# Mutations in a minibinder against adenylate kinase

Target, adenylate kinase: MRLVLLGPPGAGKGTQAELLSDKLGVPHISTGNLFRANISQQTPLGREAQKYLDAGNLVPSDVTNRMVESRIAEPDAVNGFVLDGYPRTVDQAEALEKMLKESGHALDAVLSFEVPEETLVERLVERGRTSGRTDDNETIIRNRMNVYREETEPLLEHYDGLVVAVDGVGEIAEVNTRALRALGR

Starting binder, 66 residues: MTEEEREDIEDIRESLKRVFAGGYYPSPEAMEKLIEKVRKVHEKHPDSEEARKILIELLIKFYYDN

Predicted structure:
Amino acid sequence: MRLVLLGPPGAGKGTQAELLSDKLGVPHISTGNLFRANISQQTPLGREAQKYLDAGNLVPSDVTNRMVESRIAEPDAVNGFVLDGYPRTVDQAEALEKMLKESGHALDAVLSFEVPEETLVERLVERGRTSGRTDDNETIIRNRMNVYREETEPLLEHYDGLVVAVDGVGEIAEVNTRALRALGR
Amino acid sequence: MTEEEREDIEDIRESLKRVFAGGYYPSPEAMEKLIEKVRKVHEKHPDSEEARKILIELLIKFYYDN
């Protein structure tokens, strides 16, 4: 099973990625953890990414694409993966499709965890209130949601026919059950 | 490690502790302020492996972890 996960901030996408990874017996691959592993191991790609990060710059997509390519070719990913935080652009999505095609594979689904904006705003405002933090006001949260929608809309269009919408509202276990059911599991 | 470096590293460790207290996600504004503080320490102590590692982890958290 080869999956890409999409979801707005506060939807619990990373938690669902770990649960799906465990249940499906495939690795959870996140962009952040790719950078951490390659930098820690001082691989050529890790050193290249570190150069950009040391300068306070984002890592170019070419470097990120090559890290993903190397990671999905590893023995533990031979039967699939759960990708989290990649792709983030249509160009990265096209690079992923090319990698998979060259190895005789394709994505099985793009899981889109859906939570109504008002639900996420309420959740994130309440979290800020209970933590004593005042910097998660409604305006900031709605701006995060807008950025997410603008980034994700082209990806959803690109992956039309592969996108599986999952209701992200509820307890972690309930959402995981919905995700597995949506995959025929 | 110089005493000035040790003091600067301890100061950013205290800032990390405050920003990530309680295990909840800090705001973008809080993250940006923390990153800038650590960047200044890294610029002041360019040979500090600890300052560099802290800066890189914060940049990964802010830009690549969701």

The starting binder engages the site mainly through helix 3. Its nonpolar and aromatic side chains meet target F35, L53, L58 and V59, its acidic residues pair with target R36, and its C-terminal end hydrogen-bonds to target R88. All structures and binding changes here are computed predictions, not observations. Mutations always refer to the binder and are made in the working design, the best one so far.

Design 1. Y24W/I60M is expected to weaken the complex. In the starting design, loop residue Y24 rests on target S131 and R133, and I60 in helix 3 on target G32, F35 and R36. The variant has no reliable pose, so its contacts cannot explain the loss.

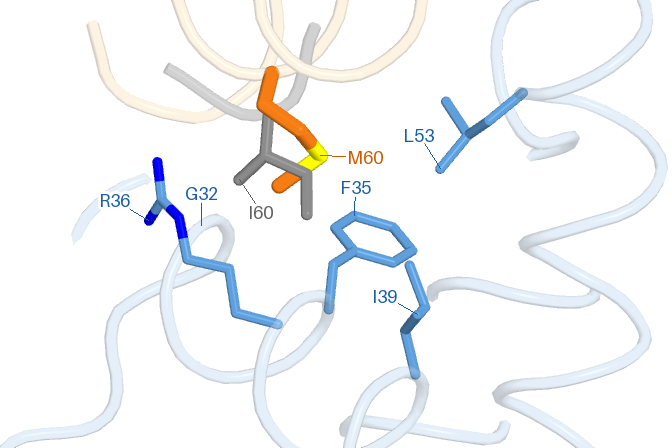
I60M beside target G32, F35 and R36, with the old side chain gray, the new one orange and target residues blue. Throughout, dashed lines are the polar contacts of just the one model drawn; the text follows the consensus of the predictions, so the two can differ.

Design 2. V19A/I56G produces weaker predicted binding. V19 in helix 1 has no steady contact, while I56 in helix 3 lies against target Q50 and L53. The new pose is uncertain, but glycine removes that side chain and may loosen the helix.

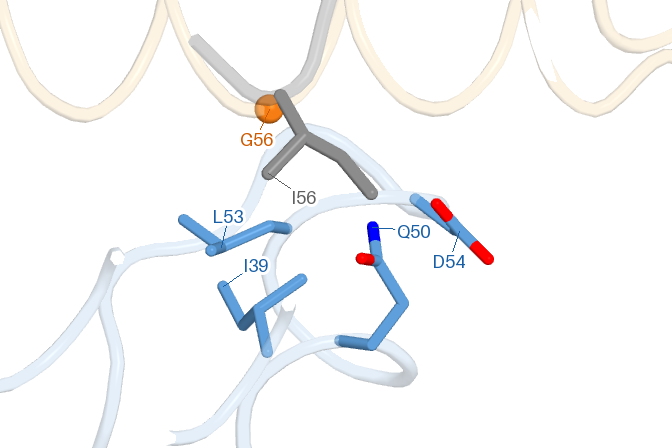
I56G beside target Q50, L53 and D54.

Design 3. In the modelled complex, Y63N/Y64A binds less favorably than the working design. At the end of helix 3, Y63 covers target L58, and Y64 meets target F35, L58 and V59. The variant cannot be placed reliably; lost aromatic packing is a plausible cause.

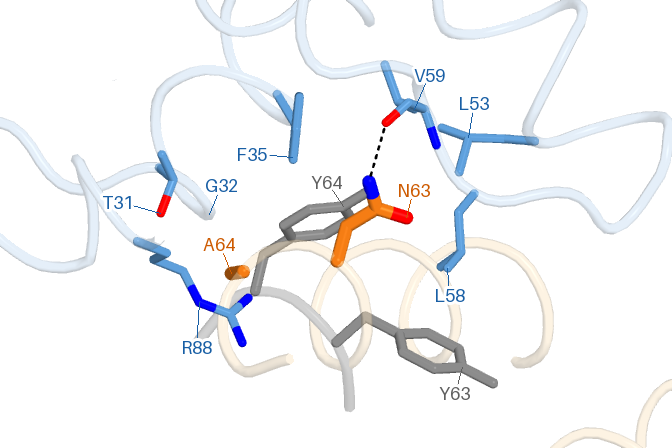
Y63N/Y64A near target F35, L58, V59 and R88.

Design 4. R52M/D65I is predicted to perform far worse than the working design. R52 in helix 3 contacts target D54, and D65 in the tail forms a salt bridge with target R36. No dependable pose emerges, but both mutations remove a charge that complements the target.

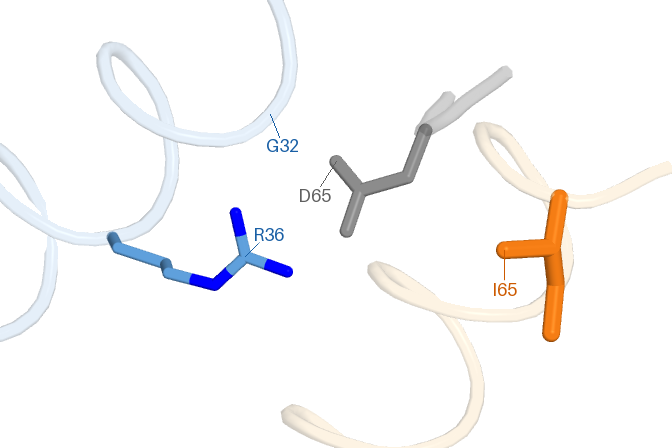
D65I, laid onto the earlier pose, near target G32 and R36.

Design 5. Y24I/N66H is expected to leave binding about unchanged, and is not adopted. Position 24 trades target S131 and R133 for R127. Terminal N66 hydrogen-bonds to target R88, which H66 only grazes. Neither original contact appears essential at this stage.

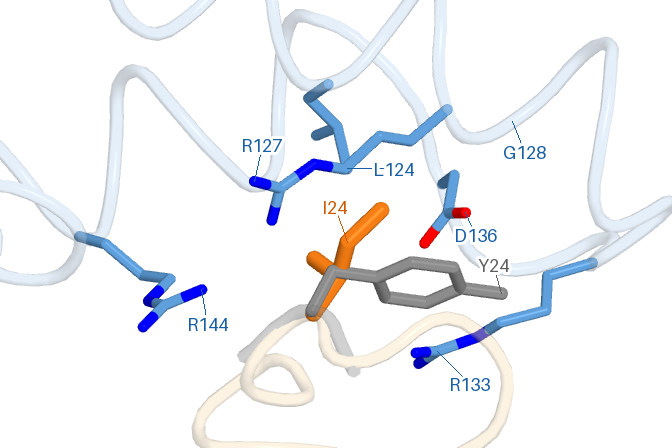
Y24I near target R127 and R133, with the old binder laid onto the new pose.

Design 6. Y63D/Y64E produces far weaker predicted binding. The tyrosines pack around target L58 and hydrogen-bond to target R88 through their backbones, whereas the variant has no trustworthy pose. Carboxylates are costly to bury, which may explain a larger loss than with Y63N/Y64A.

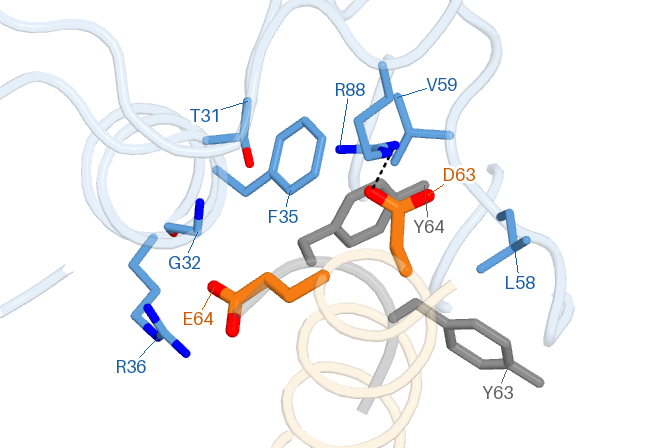
Y63D/Y64E near target F35, L58, V59 and R88.

Design 7. As modelled, R39L/I60M binds less favorably than the working design. R39 in helix 2 only brushes target A55 and G56, while I60 sits against target F35 and its neighbors. The new pose is unresolved. A second loss involving I60M suggests that branched isoleucine fits better, although neither design isolates it.

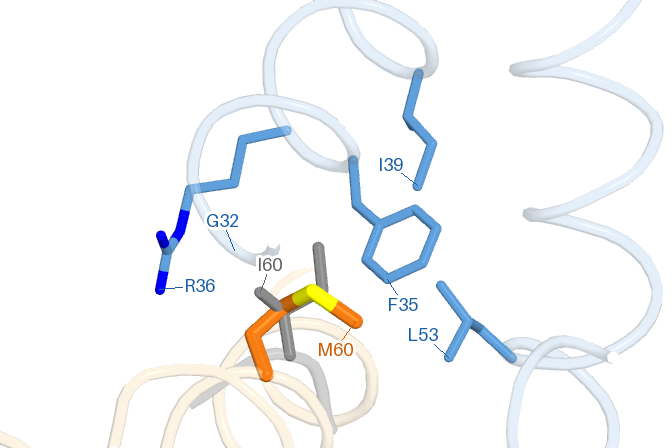
I60M among target G32, F35, R36 and L53.

Design 8. G22F/Y63F is predicted to outperform the working design and is carried forward. Loop position 22 has no steady contact before or after. F63 retains the packing on target L58 and the backbone bond to target R88. The pose shifts, adding hydrogen bonds from binder Y25 to target R88 and from binder H42 to the target D54 backbone, while binder R52 gains a salt bridge with D54. Shedding the hydroxyl may suit this nonpolar patch, but either mutation could contribute.

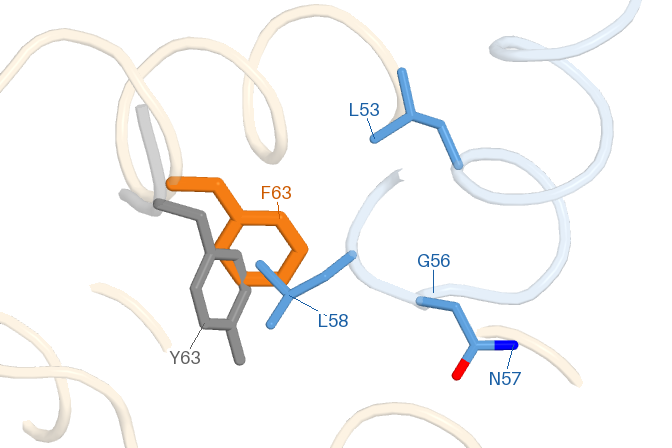
Y63F beside target L53, G56, N57 and L58.

Design 9. E5Q/I35K is expected to strengthen the complex, and both mutations are kept. Position 5 in helix 1 makes no steady contact either way. In helix 2, I35 only skims target A55, G56 and N57, whereas K35 packs against N57. Binder F63 gains target L53 and G56, and binder Y25 loses its bond to target R88. Lysine may suit this polar edge, though its effect is not isolated.

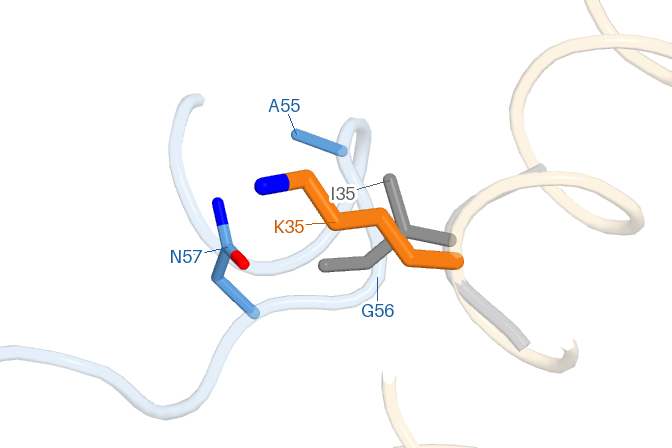
I35K beside target A55, G56 and N57.

Design 10. F20Y/E57S produces weaker predicted binding. F20 in helix 1 grazes target R144, and E57 in helix 3 lies along target R36 in a salt bridge. Neither replacement holds a steady contact, and the lost charge pair seems the likelier cause.

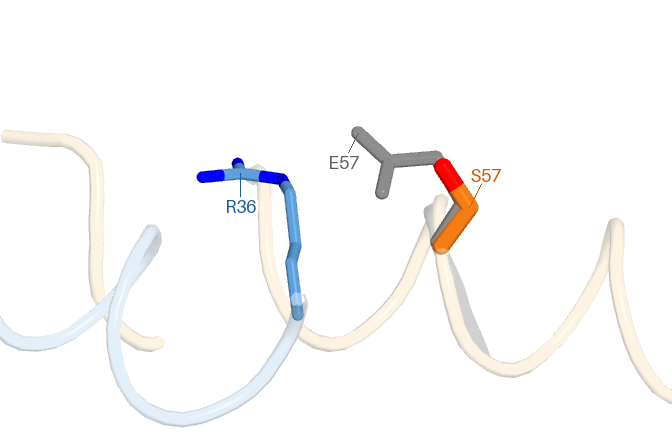
E57S beside target R36.

Design 11. In the computed complex, the double reversion K35I/F63Y binds far less favorably than the working design. I35 loses target N57. Y63 retains target L58 and R88 but gives up L53, G56 and N57. The pose shifts, bringing binder K61 near the like charge of target R36. Lost packing and repulsion may both contribute.

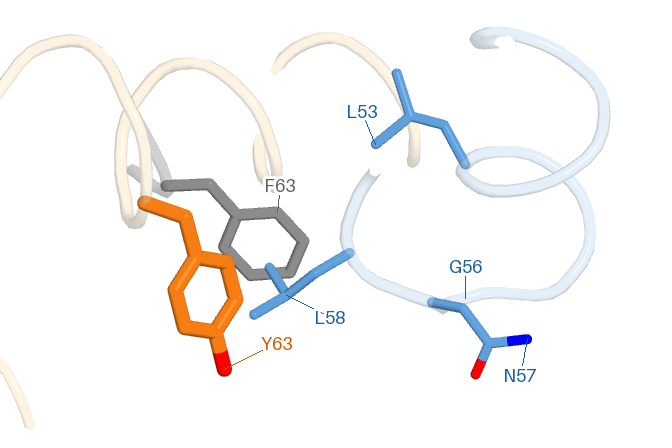
F63Y beside target L53, G56, N57 and L58.

Design 12. F63H/N66H is predicted to perform far worse than the working design. H63 also loses target L53, G56 and N57, while position 66 makes only glancing contacts before and after. This points to the smaller, more polar ring at 63, without proving it responsible.

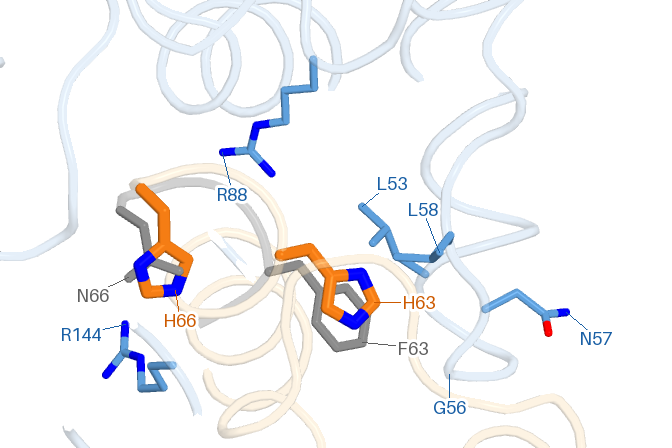
F63H/N66H with target L53, L58, R88 and R144.

Design 13. V38I/L59Q is expected to strengthen the complex and becomes the working design. Position 38 in helix 2 stays against target G56. Q59 in helix 3 keeps leucine's packing on target L53 and adds a hydrogen bond to its backbone, a plausible source of the gain. Elsewhere, the binder V19 backbone bonds to target R144, and binder Y24 gains target R144 and M145. These additions apparently outweigh the lost H42 bond to target D54 and reduced packing by binder E57 and I60.

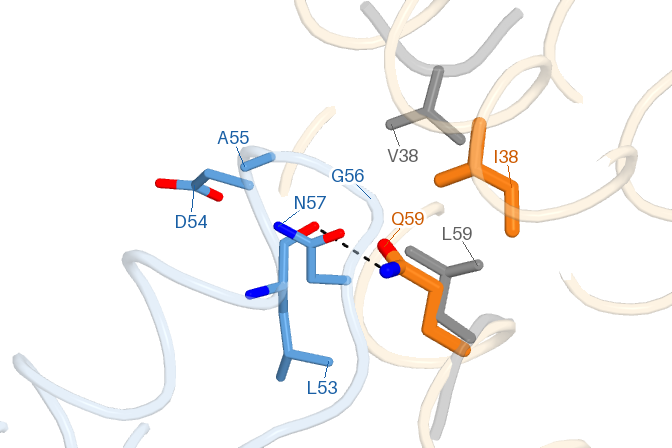
V38I/L59Q near target L53, D54 and G56.

Design 14. Y25Q/F63S produces weaker predicted binding. Loop position 25 has only light contacts in either form. S63 keeps the backbone bond to target R88 but leaves target L58, suggesting that the ring matters. The pose shifts, and binder V19 and Y24 lose target R144.

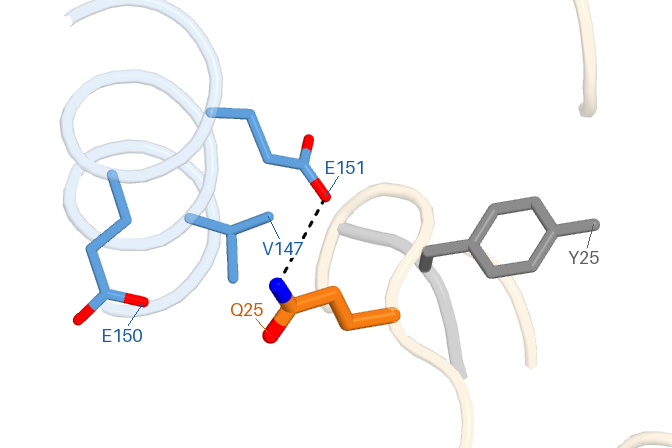
Y25Q near target V147, E150 and E151, with the old binder laid onto the new pose.

Design 15. As modelled, Y64S/D65G binds far less favorably than the working design. S64 still meets target T31 and F35 but loses the packing on target V59 and the hydrogen bonds to V59 and R88. G65 forfeits the salt bridge with target R36. Both losses probably count.

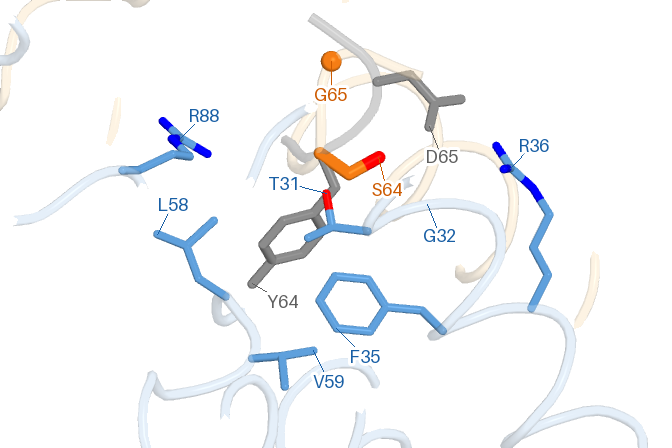
Y64S/D65G near target F35, R36, V59 and R88.

Design 16. Y25Q/Q59Y is predicted to perform far worse than the working design. Position 25 remains peripheral. Y59 exchanges the bond to the target L53 backbone for bonds to the G56 and N57 backbones, and packs more widely. However, the pose shifts: binder V19 and Y24 lose target R144, and binder F22 loses target L124. The bulkier ring may displace the binder, but design 14 shows the same losses, so Y25Q may be responsible.

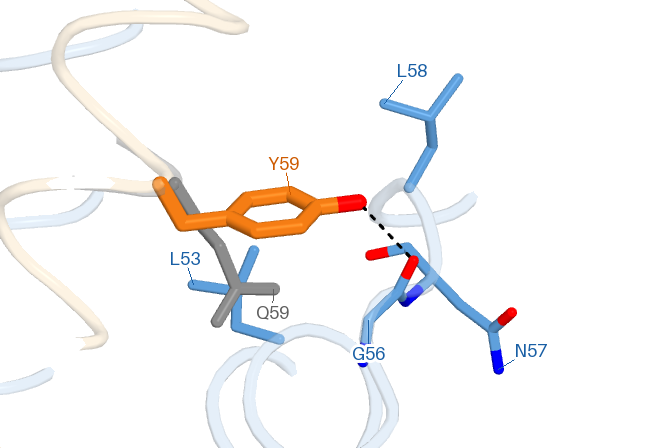
Q59Y beside target L53, G56, N57 and L58.

Design 13 is the best overall. It carries E5Q/G22F/I35K/V38I/L59Q/Y63F and is predicted to bind far better than the start, with a confidently modelled interface.

Final binder: MTEEQREDIEDIRESLKRVFAFGYYPSPEAMEKLKEKIRKVHEKHPDSEEARKILIELQIKFFYDN

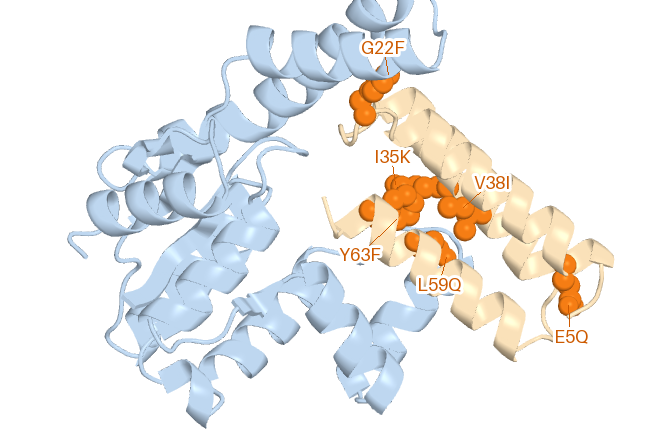
The final complex, with the target pale blue, the binder pale orange and side chains that differ from the start as orange spheres.

The predictions favor an interface carried by helix 3 and the tail. It has isoleucine at 56 and 60 against target L53 and F35, phenylalanine at 63 on target L58, and tyrosine at 64 reaching the target V59 backbone. Around this core they favor acids at 57 and 65 for target R36, arginine at 52 for target D54, and a glutamine at 59 that both packs and hydrogen-bonds at target L53. Binder K35 and I38 cover target G56, while the aromatic loop residues F22 and Y24 engage a second patch around target L124 and R144.

The predictions disfavor designs with small or acidic residues at 63 and 64, a more polar ring at 63, glycine at 56, methionine at 60, glutamine at 25, or broken charge pairs. Because every mutation is tested with a partner, these single-position preferences remain inferences.